# Side-chain preferences of a minibinder against a DUF3820 family protein

## The starting design

The starting design is a helical minibinder of 94 residues that lays its third helix against a DUF3820 family protein from Gammaproteobacteria. All structures and outcomes described here are computed predictions, and none has been tested by experiment.

Target sequence: MYTKEHLLQLVQMTMPFGKYQGKRICDIPEEYLLWMQKKGFPQGRLGDLLAMMLEIRIHGVEDVLLPLKKAYPAKLIQPAAKGTH

Starting binder sequence: SYEDIEETLEAMKRLRYRIRRQARREGGEIARELREAYRDLGEQIEEVERLIREWKERGETDVAPLLTIVAFKHLAFSDRFQALLRRARRLRAQ

Predicted structure:
Amino acid sequence: MYTKEHLLQLVQMTMPFGKYQGKRICDIPEEYLLWMQKKGFPQGRLGDLLAMMLEIRIHGVEDVLLPLKKAYPAKLIQPAAKGTH
Amino acid sequence: SYEDIEETLEAMKRLRYRIRRQARREGGEIARELREAYRDLGEQIEEVERLIREWKERGETDVAPLLTIVAFKHLAFSDRFQALLRRARRLRAQ
Repeated sequence: MYTKEHLLQLVQMTMPFGKYQGKRICDIPEEYLLWMQKKGFPQGRLGDLLAMMLEIRIHGVEDVLLPLKKAYPAKLIQPAAKGTH
Repeated sequence: SYEDIEETLEAMKRLRYRIRRQARREGGEIARELREAYRDLGEQIEEVERLIREWKERGETDVAPLLTIVAFKHLAFSDRFQALLRRARRLRAQ
């Protein structure tokens, strides 16, 4: 089901909305991914990546990503300066 | 870097050892599937060793594509192993 392209996207792409907007998908914590799974992952590539990342965390194999995170620099997108204070 | 690729190759070898060890502890279908994974991963380790040699001989300096290939192979077999471990646990819980 998952491809090499999906693997690279886990370390390069960032979350486009929500609490972890601007963070790499591979950096989203398991608890948040579980919450999103209960709500239903988005359709399409983003949903596939979130599901893949949750599987990696559940299997305890996230260390596979460390060399890729080192080889591909993170692109951090700063969220808008609006909080929910 | 080639260091990162070689570290990932070593992780594949450690995984292969774990698969062999687990195959000796299982019976029936699970043991057979673990032995199959052991053989398949061995073939992939040999292929990775060949690729590293070829890329070094060609003087390739941008090795991120090779790292991606090797990391994907490692992930695929890690996932396959964990799925078999889950299946074994379910059978024992019956």

Early in helix 3, binder Ala64, Leu67 and Ala71 meet target Pro67, Leu68 and Tyr72, while Asp4 of binder helix 1 forms a salt bridge with target Lys70. In the middle, binder Phe72 rests against the target's N-terminal segment, and binder Leu75 against target Ile56 and Val64. Farther along, binder Asp79, Gln82 and Arg86 gather around target His59.

Each candidate is made from the best design so far, the incumbent, and compared with it. Replacements always refer to binder residues.

## The middle of helix 3

The first candidate carries Phe72→His/Ser78→Tyr. In the incumbent, Phe72 touches target Tyr2, Thr3, Lys4 and Leu7, and Ser78 touches target Val61. Predicted affinity decreases. His72 keeps most of the old contacts and hydrogen-bonds to the backbone of target Tyr2, while Tyr78 does likewise with target His59. Binder Leu75 exchanges target Ile56 for Leu7. The new hydrogen bonds may not repay the loss of a nonpolar ring, although either replacement could be responsible.

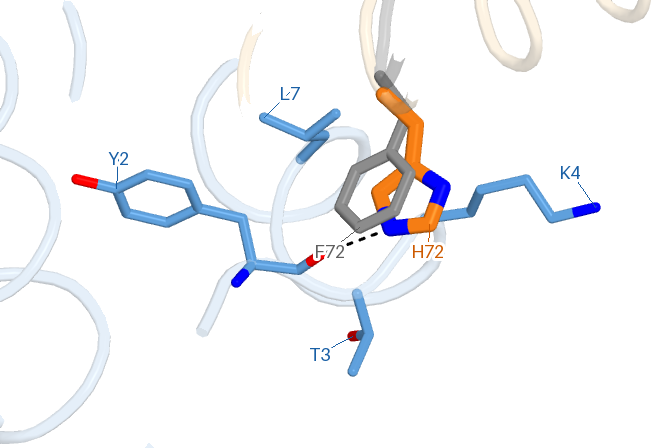
Phe72→His beside target Tyr2, Thr3, Lys4 and Leu7, with the old side chain gray, the new one orange and target residues blue. Throughout, dashed lines are the polar contacts of just the one model drawn; the text follows the consensus of the predictions, so the two can differ.

Phe72→Tyr/Gln82→Lys alters the same ring, together with a glutamine that lies against target His59. The predicted effect is strongly negative. No reliable bound arrangement emerges, so there are no new contacts to read. The added hydroxyl may be hard to accommodate, or lysine may be a poor partner for the histidine.

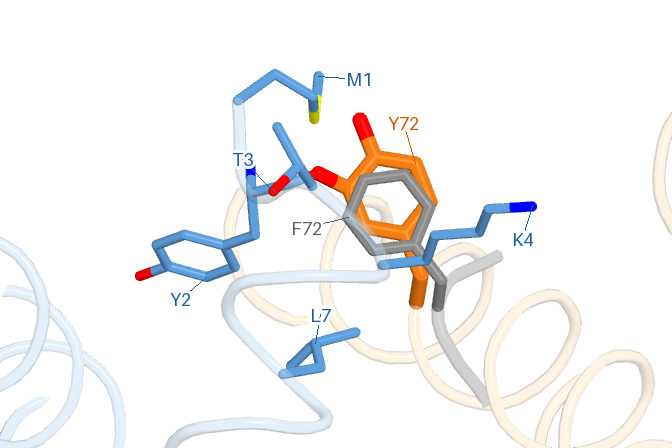
Phe72→Tyr with target Met1, Tyr2, Thr3, Lys4 and Leu7.

Ala71→Val enlarges a side chain that touches only target Leu68. Predicted affinity increases greatly, and this candidate becomes the incumbent. Valine retains that contact and also reaches target Val64. Its extra methyl groups probably fill a hydrophobic space that alanine leaves open.

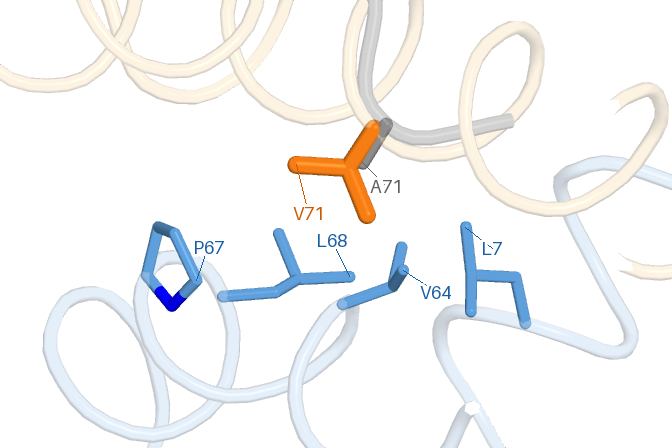
Ala71→Val among target Leu7, Val64, Pro67 and Leu68.

In Ile69→Gln/Leu75→Tyr, the outgoing isoleucine only grazes target Lys4, whereas the leucine sits against target Ile56 and Val64. The candidate underperforms in silico. Gln69 remains peripheral, and Tyr75 extends its reach to target Leu7, Met52 and Val61. However, binder Val71 trades target Val64 for Pro67, and binder Thr68 loses target Leu8. The bulky ring may disturb its neighbours' fit, a reminder that wider contact need not mean better packing.

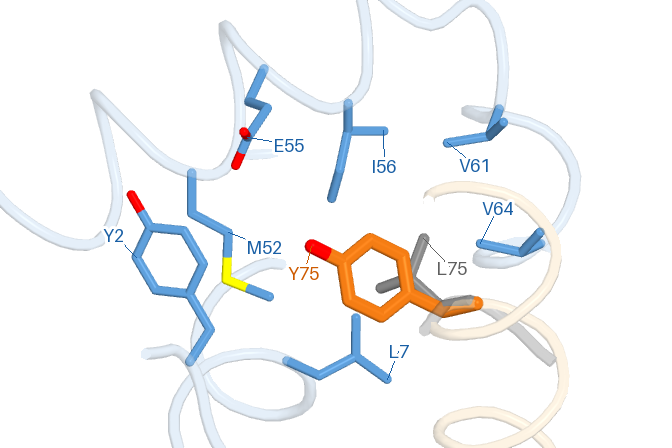
Leu75→Tyr with surrounding target residues, including Leu7, Met52, Ile56, Val61 and Val64.

## The hydrophobic face and its supporting helices

Leu9→Ala shortens a helix 1 residue that has no persistent contact with the target. Predicted affinity is essentially unchanged, and the incumbent stays. Alanine makes no lasting contact either, which suggests that the interface depends little on this side chain.

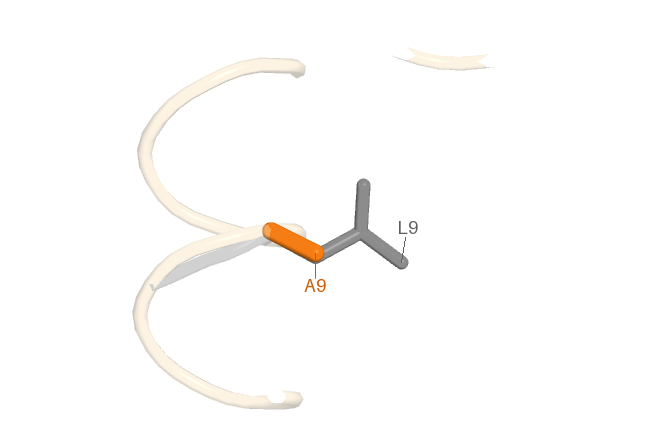
Leu9→Ala, with no target residue near enough to be drawn.

Asp4→Met/Val71→Leu changes both the salt-bridge partner of target Lys70 and the valine lying against target Val64 and Leu68. The pair is predicted to impair binding severely, and the binder can no longer be placed with confidence. Methionine cannot form the ion pair, and leucine may be too long for the space that valine occupies. The two effects cannot be separated here.

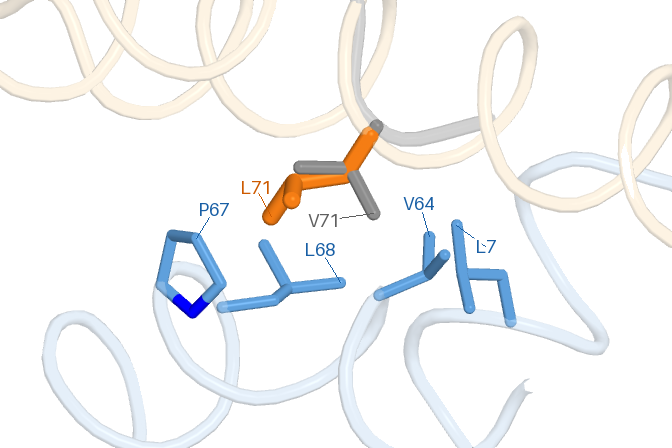
Val71→Leu laid onto the earlier design's pose, near target Leu7, Val64, Pro67 and Leu68.

Arg35→Glu/Leu75→Gln combines a charge reversal on helix 2, at a residue without stable target contact, with a polar replacement for the leucine facing target Ile56 and Val64. This is expected to hurt badly. The complex has no dependable predicted geometry. An amide among aliphatic side chains is a plausible cause, since it would shed water without gaining hydrogen bonds, though the charge reversal may contribute.

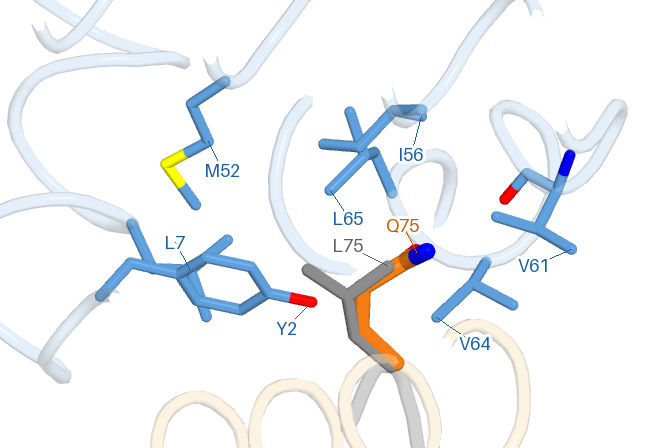
Leu75→Gln superimposed on the earlier design's pose, with target residues including Leu7, Met52, Ile56, Val61 and Val64.

Phe72→Leu/Gln82→Arg returns to the ring on the target's N-terminal segment and the glutamine beside target His59. Predicted affinity decreases sharply. Leu72 touches the same residues as phenylalanine, and Arg82 hydrogen-bonds to the histidine, but binder Asp79 loses its own hydrogen bond there and binder Ser78 parts from target Val61. These shifts hardly explain so large a drop. Leucine may lack the broad, flat surface needed, or arginine may unsettle its neighbours.

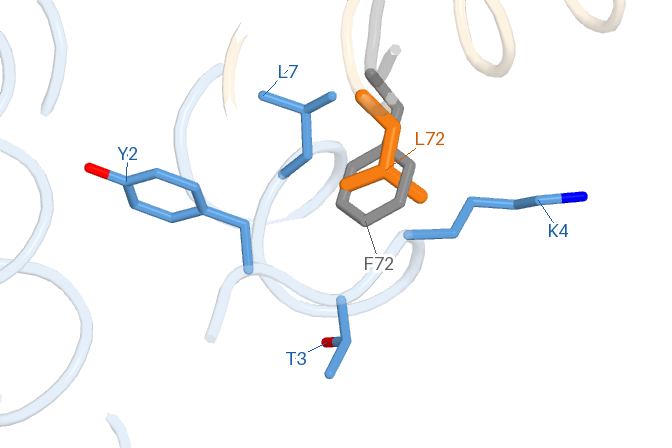
Phe72→Leu against target Tyr2, Thr3, Lys4 and Leu7.

Leu67→Ile/Ala76→Met replaces a leucine resting on target Pro67 and Leu68, and an alanine with no regular partner on the target. The candidate outperforms the incumbent in silico, and both replacements are carried forward. Ile67 additionally reaches target Ala71, and binder Val71 gains target Pro67, while Met76 makes no consistent contact. This pattern suggests that the β-branched isoleucine fits better, but this candidate alone cannot assign the credit.

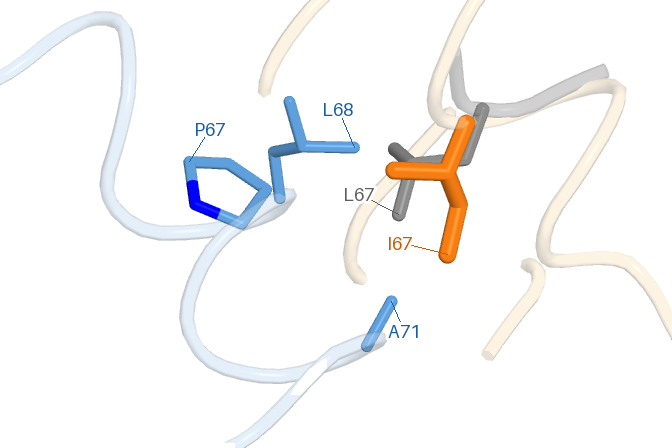
Leu67→Ile beside target Pro67, Leu68 and Ala71.

Phe72→Lys/Arg86→Leu exchanges the ring that covers target Tyr2, Thr3, Lys4 and Leu7, along with an arginine that brushes target Ile58 and His59. The predicted effect is large and negative. Lys72 retains only target Thr3, and Leu86 has no sustained contact. A flexible, charged chain probably substitutes poorly for the ring, particularly near the positive charge of target Lys4.

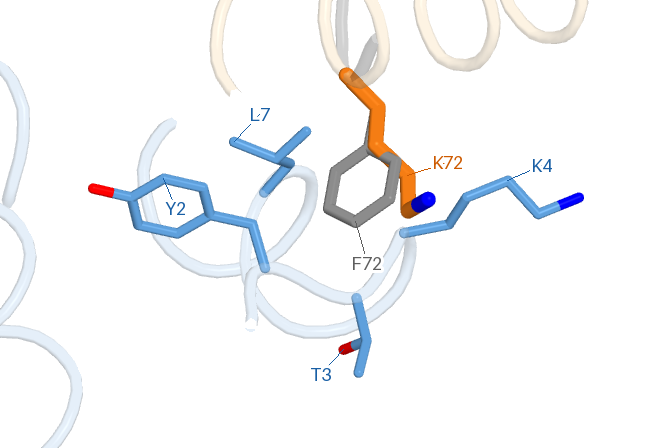
Phe72→Lys with target Tyr2, Thr3, Lys4 and Leu7.

Phe72→Val/Leu75→Gln changes the residues facing the target's N-terminal segment and its Ile56 and Val64, respectively. The candidate underperforms by a wide margin in silico, and its placement on the target is uncertain. Shrinking one side chain and making the other polar likely removes much of the central hydrophobic surface.

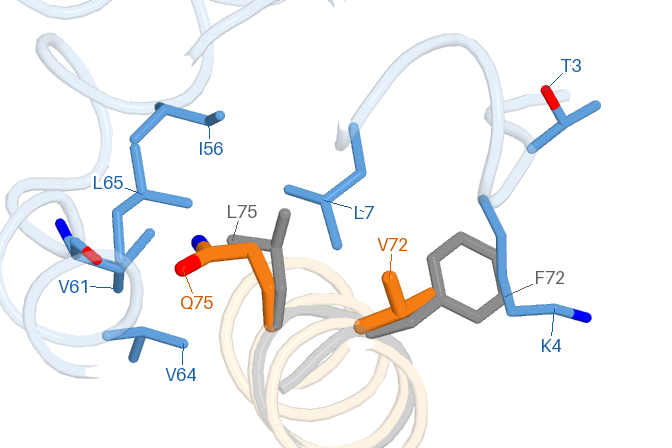
Phe72→Val/Leu75→Gln laid onto the earlier design's pose, with target residues including Lys4, Leu7, Ile56 and Val64.

Ile67→Leu restores the original residue where isoleucine touches target Pro67, Leu68 and Ala71, leaving binder Met76 in place. The reversal is predicted to impair binding. Leucine no longer reaches target Ala71, and binder Val71 loses target Pro67. This single replacement isolates a contribution from isoleucine, presumably through shape, since the two residues are isomers. The contribution of Met76 remains unresolved.

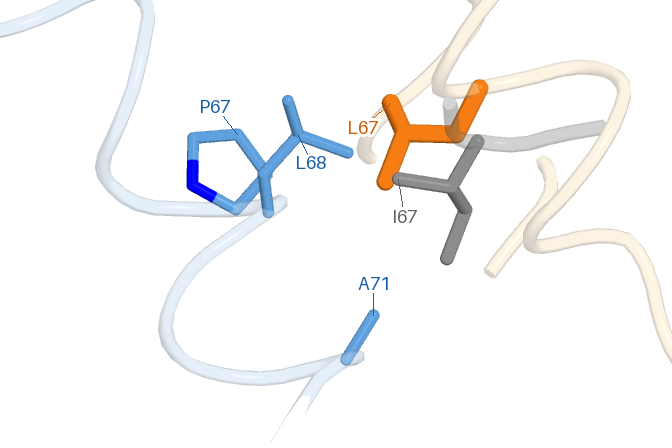
Ile67→Leu beside target Pro67, Leu68 and Ala71.

## The surroundings of target His59

Gln82→Asn removes a methylene group from the side chain lying against target His59. Predicted affinity decreases. Asparagine still touches the histidine, so the contacts offer no clear explanation, although the shorter chain may meet it less snugly.

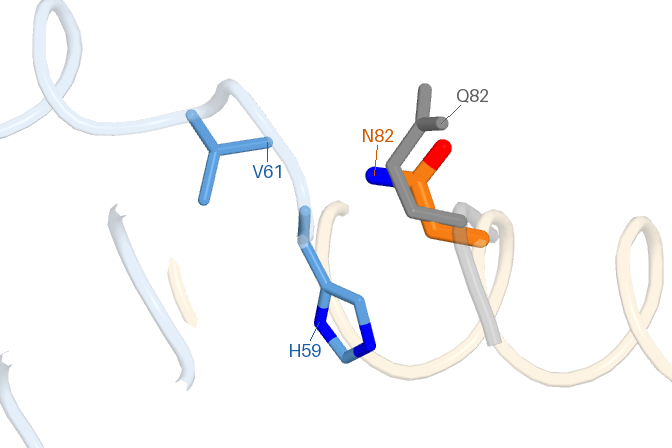
Gln82→Asn near target His59 and Val61.

Asp4→Ala/Gln82→His alters opposite ends of the interface, where the old residues meet target Lys70 and His59. The combination is expected to hurt greatly. Ala4 loses the salt bridge, and His82 touches target Val61 instead of His59. Both losses may matter, and their shares are unknown.

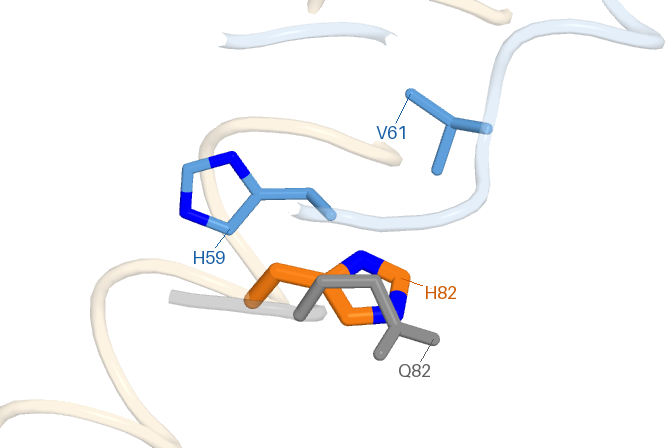
Gln82→His near target His59 and Val61.

Val71→Ile/Ala83→Thr enlarges the valine set among target Val64, Pro67 and Leu68, and an alanine in glancing contact with target His59. Predicted affinity decreases steeply, and no trustworthy complex is obtained. As with leucine at binder position 71, a side chain larger than valine may overfill the site, though in both cases a second replacement clouds the inference.

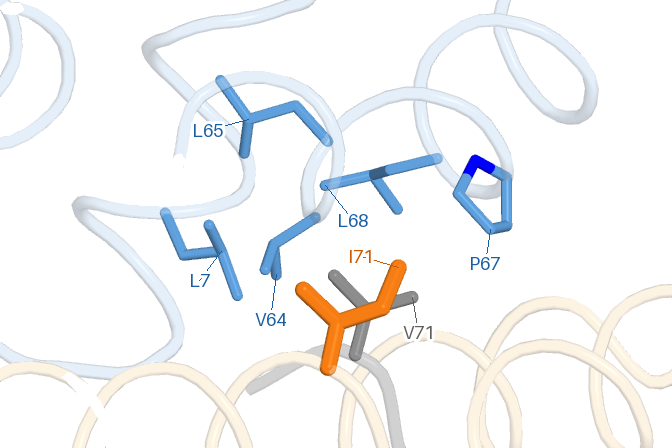
Val71→Ile superimposed on the earlier design's pose, among target Leu7, Val64, Leu65, Pro67 and Leu68.

Asp79→Leu/Ala83→Arg replaces that same alanine and an aspartate that hydrogen-bonds to target His59 while lying close to the like charge of target Glu55. The pair is predicted to improve binding, and the candidate becomes the incumbent. Leu79 lies against target Tyr2, Glu55 and His59, and Arg83 forms a salt bridge with that glutamate. Exchanging repulsion for attraction, with added nonpolar contact, probably outweighs the lost hydrogen bond, but neither replacement is tested alone.

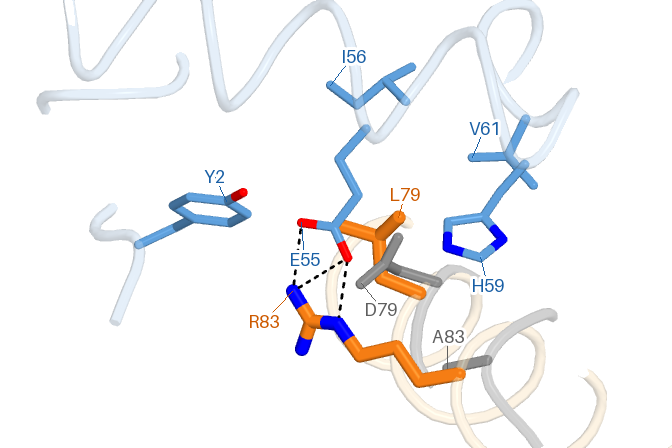
Asp79→Leu/Ala83→Arg with target Tyr2, Glu55, Ile56, His59 and Val61.

## The interface as a whole

The best design overall carries Leu67→Ile/Ala71→Val/Ala76→Met/Asp79→Leu/Ala83→Arg and far outperforms the starting design in silico. Its interface is predicted with confidence, and binder Met76 now touches target Tyr2.

Final binder sequence: SYEDIEETLEAMKRLRYRIRRQARREGGEIARELREAYRDLGEQIEEVERLIREWKERGETDVAPLITIVVFKHLMFSLRFQRLLRRARRLRAQ

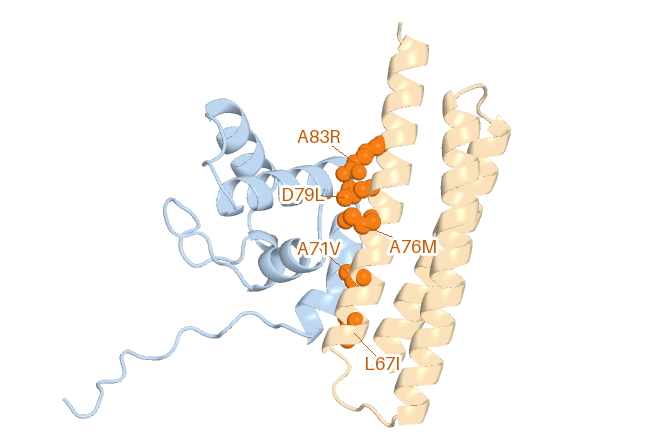
The whole final complex, with the target pale blue, the binder pale orange and side chains that differ from the start as orange spheres.

The predictions favor a binder whose third helix presents a closely fitted hydrophobic face, with complementary charges at either end of the interface. The clearest evidence supports isoleucine at binder position 67 and valine at 71, against the target surface from Val64 to Ala71, and glutamine over asparagine at binder position 82, beside target His59. Paired replacements suggest keeping binder Phe72 on the target's N-terminal segment, binder Leu75 on target Ile56 and Val64, and binder Asp4 opposite target Lys70. Near target Glu55, they favor binder Leu79 together with Arg83.

The features to avoid in the binder, inferred mostly from paired replacements, are a side chain larger than valine at 71, a smaller or more polar substitute for phenylalanine at 72, a polar or bulky residue at 75, loss of the acid at 4, and a negative charge facing target Glu55.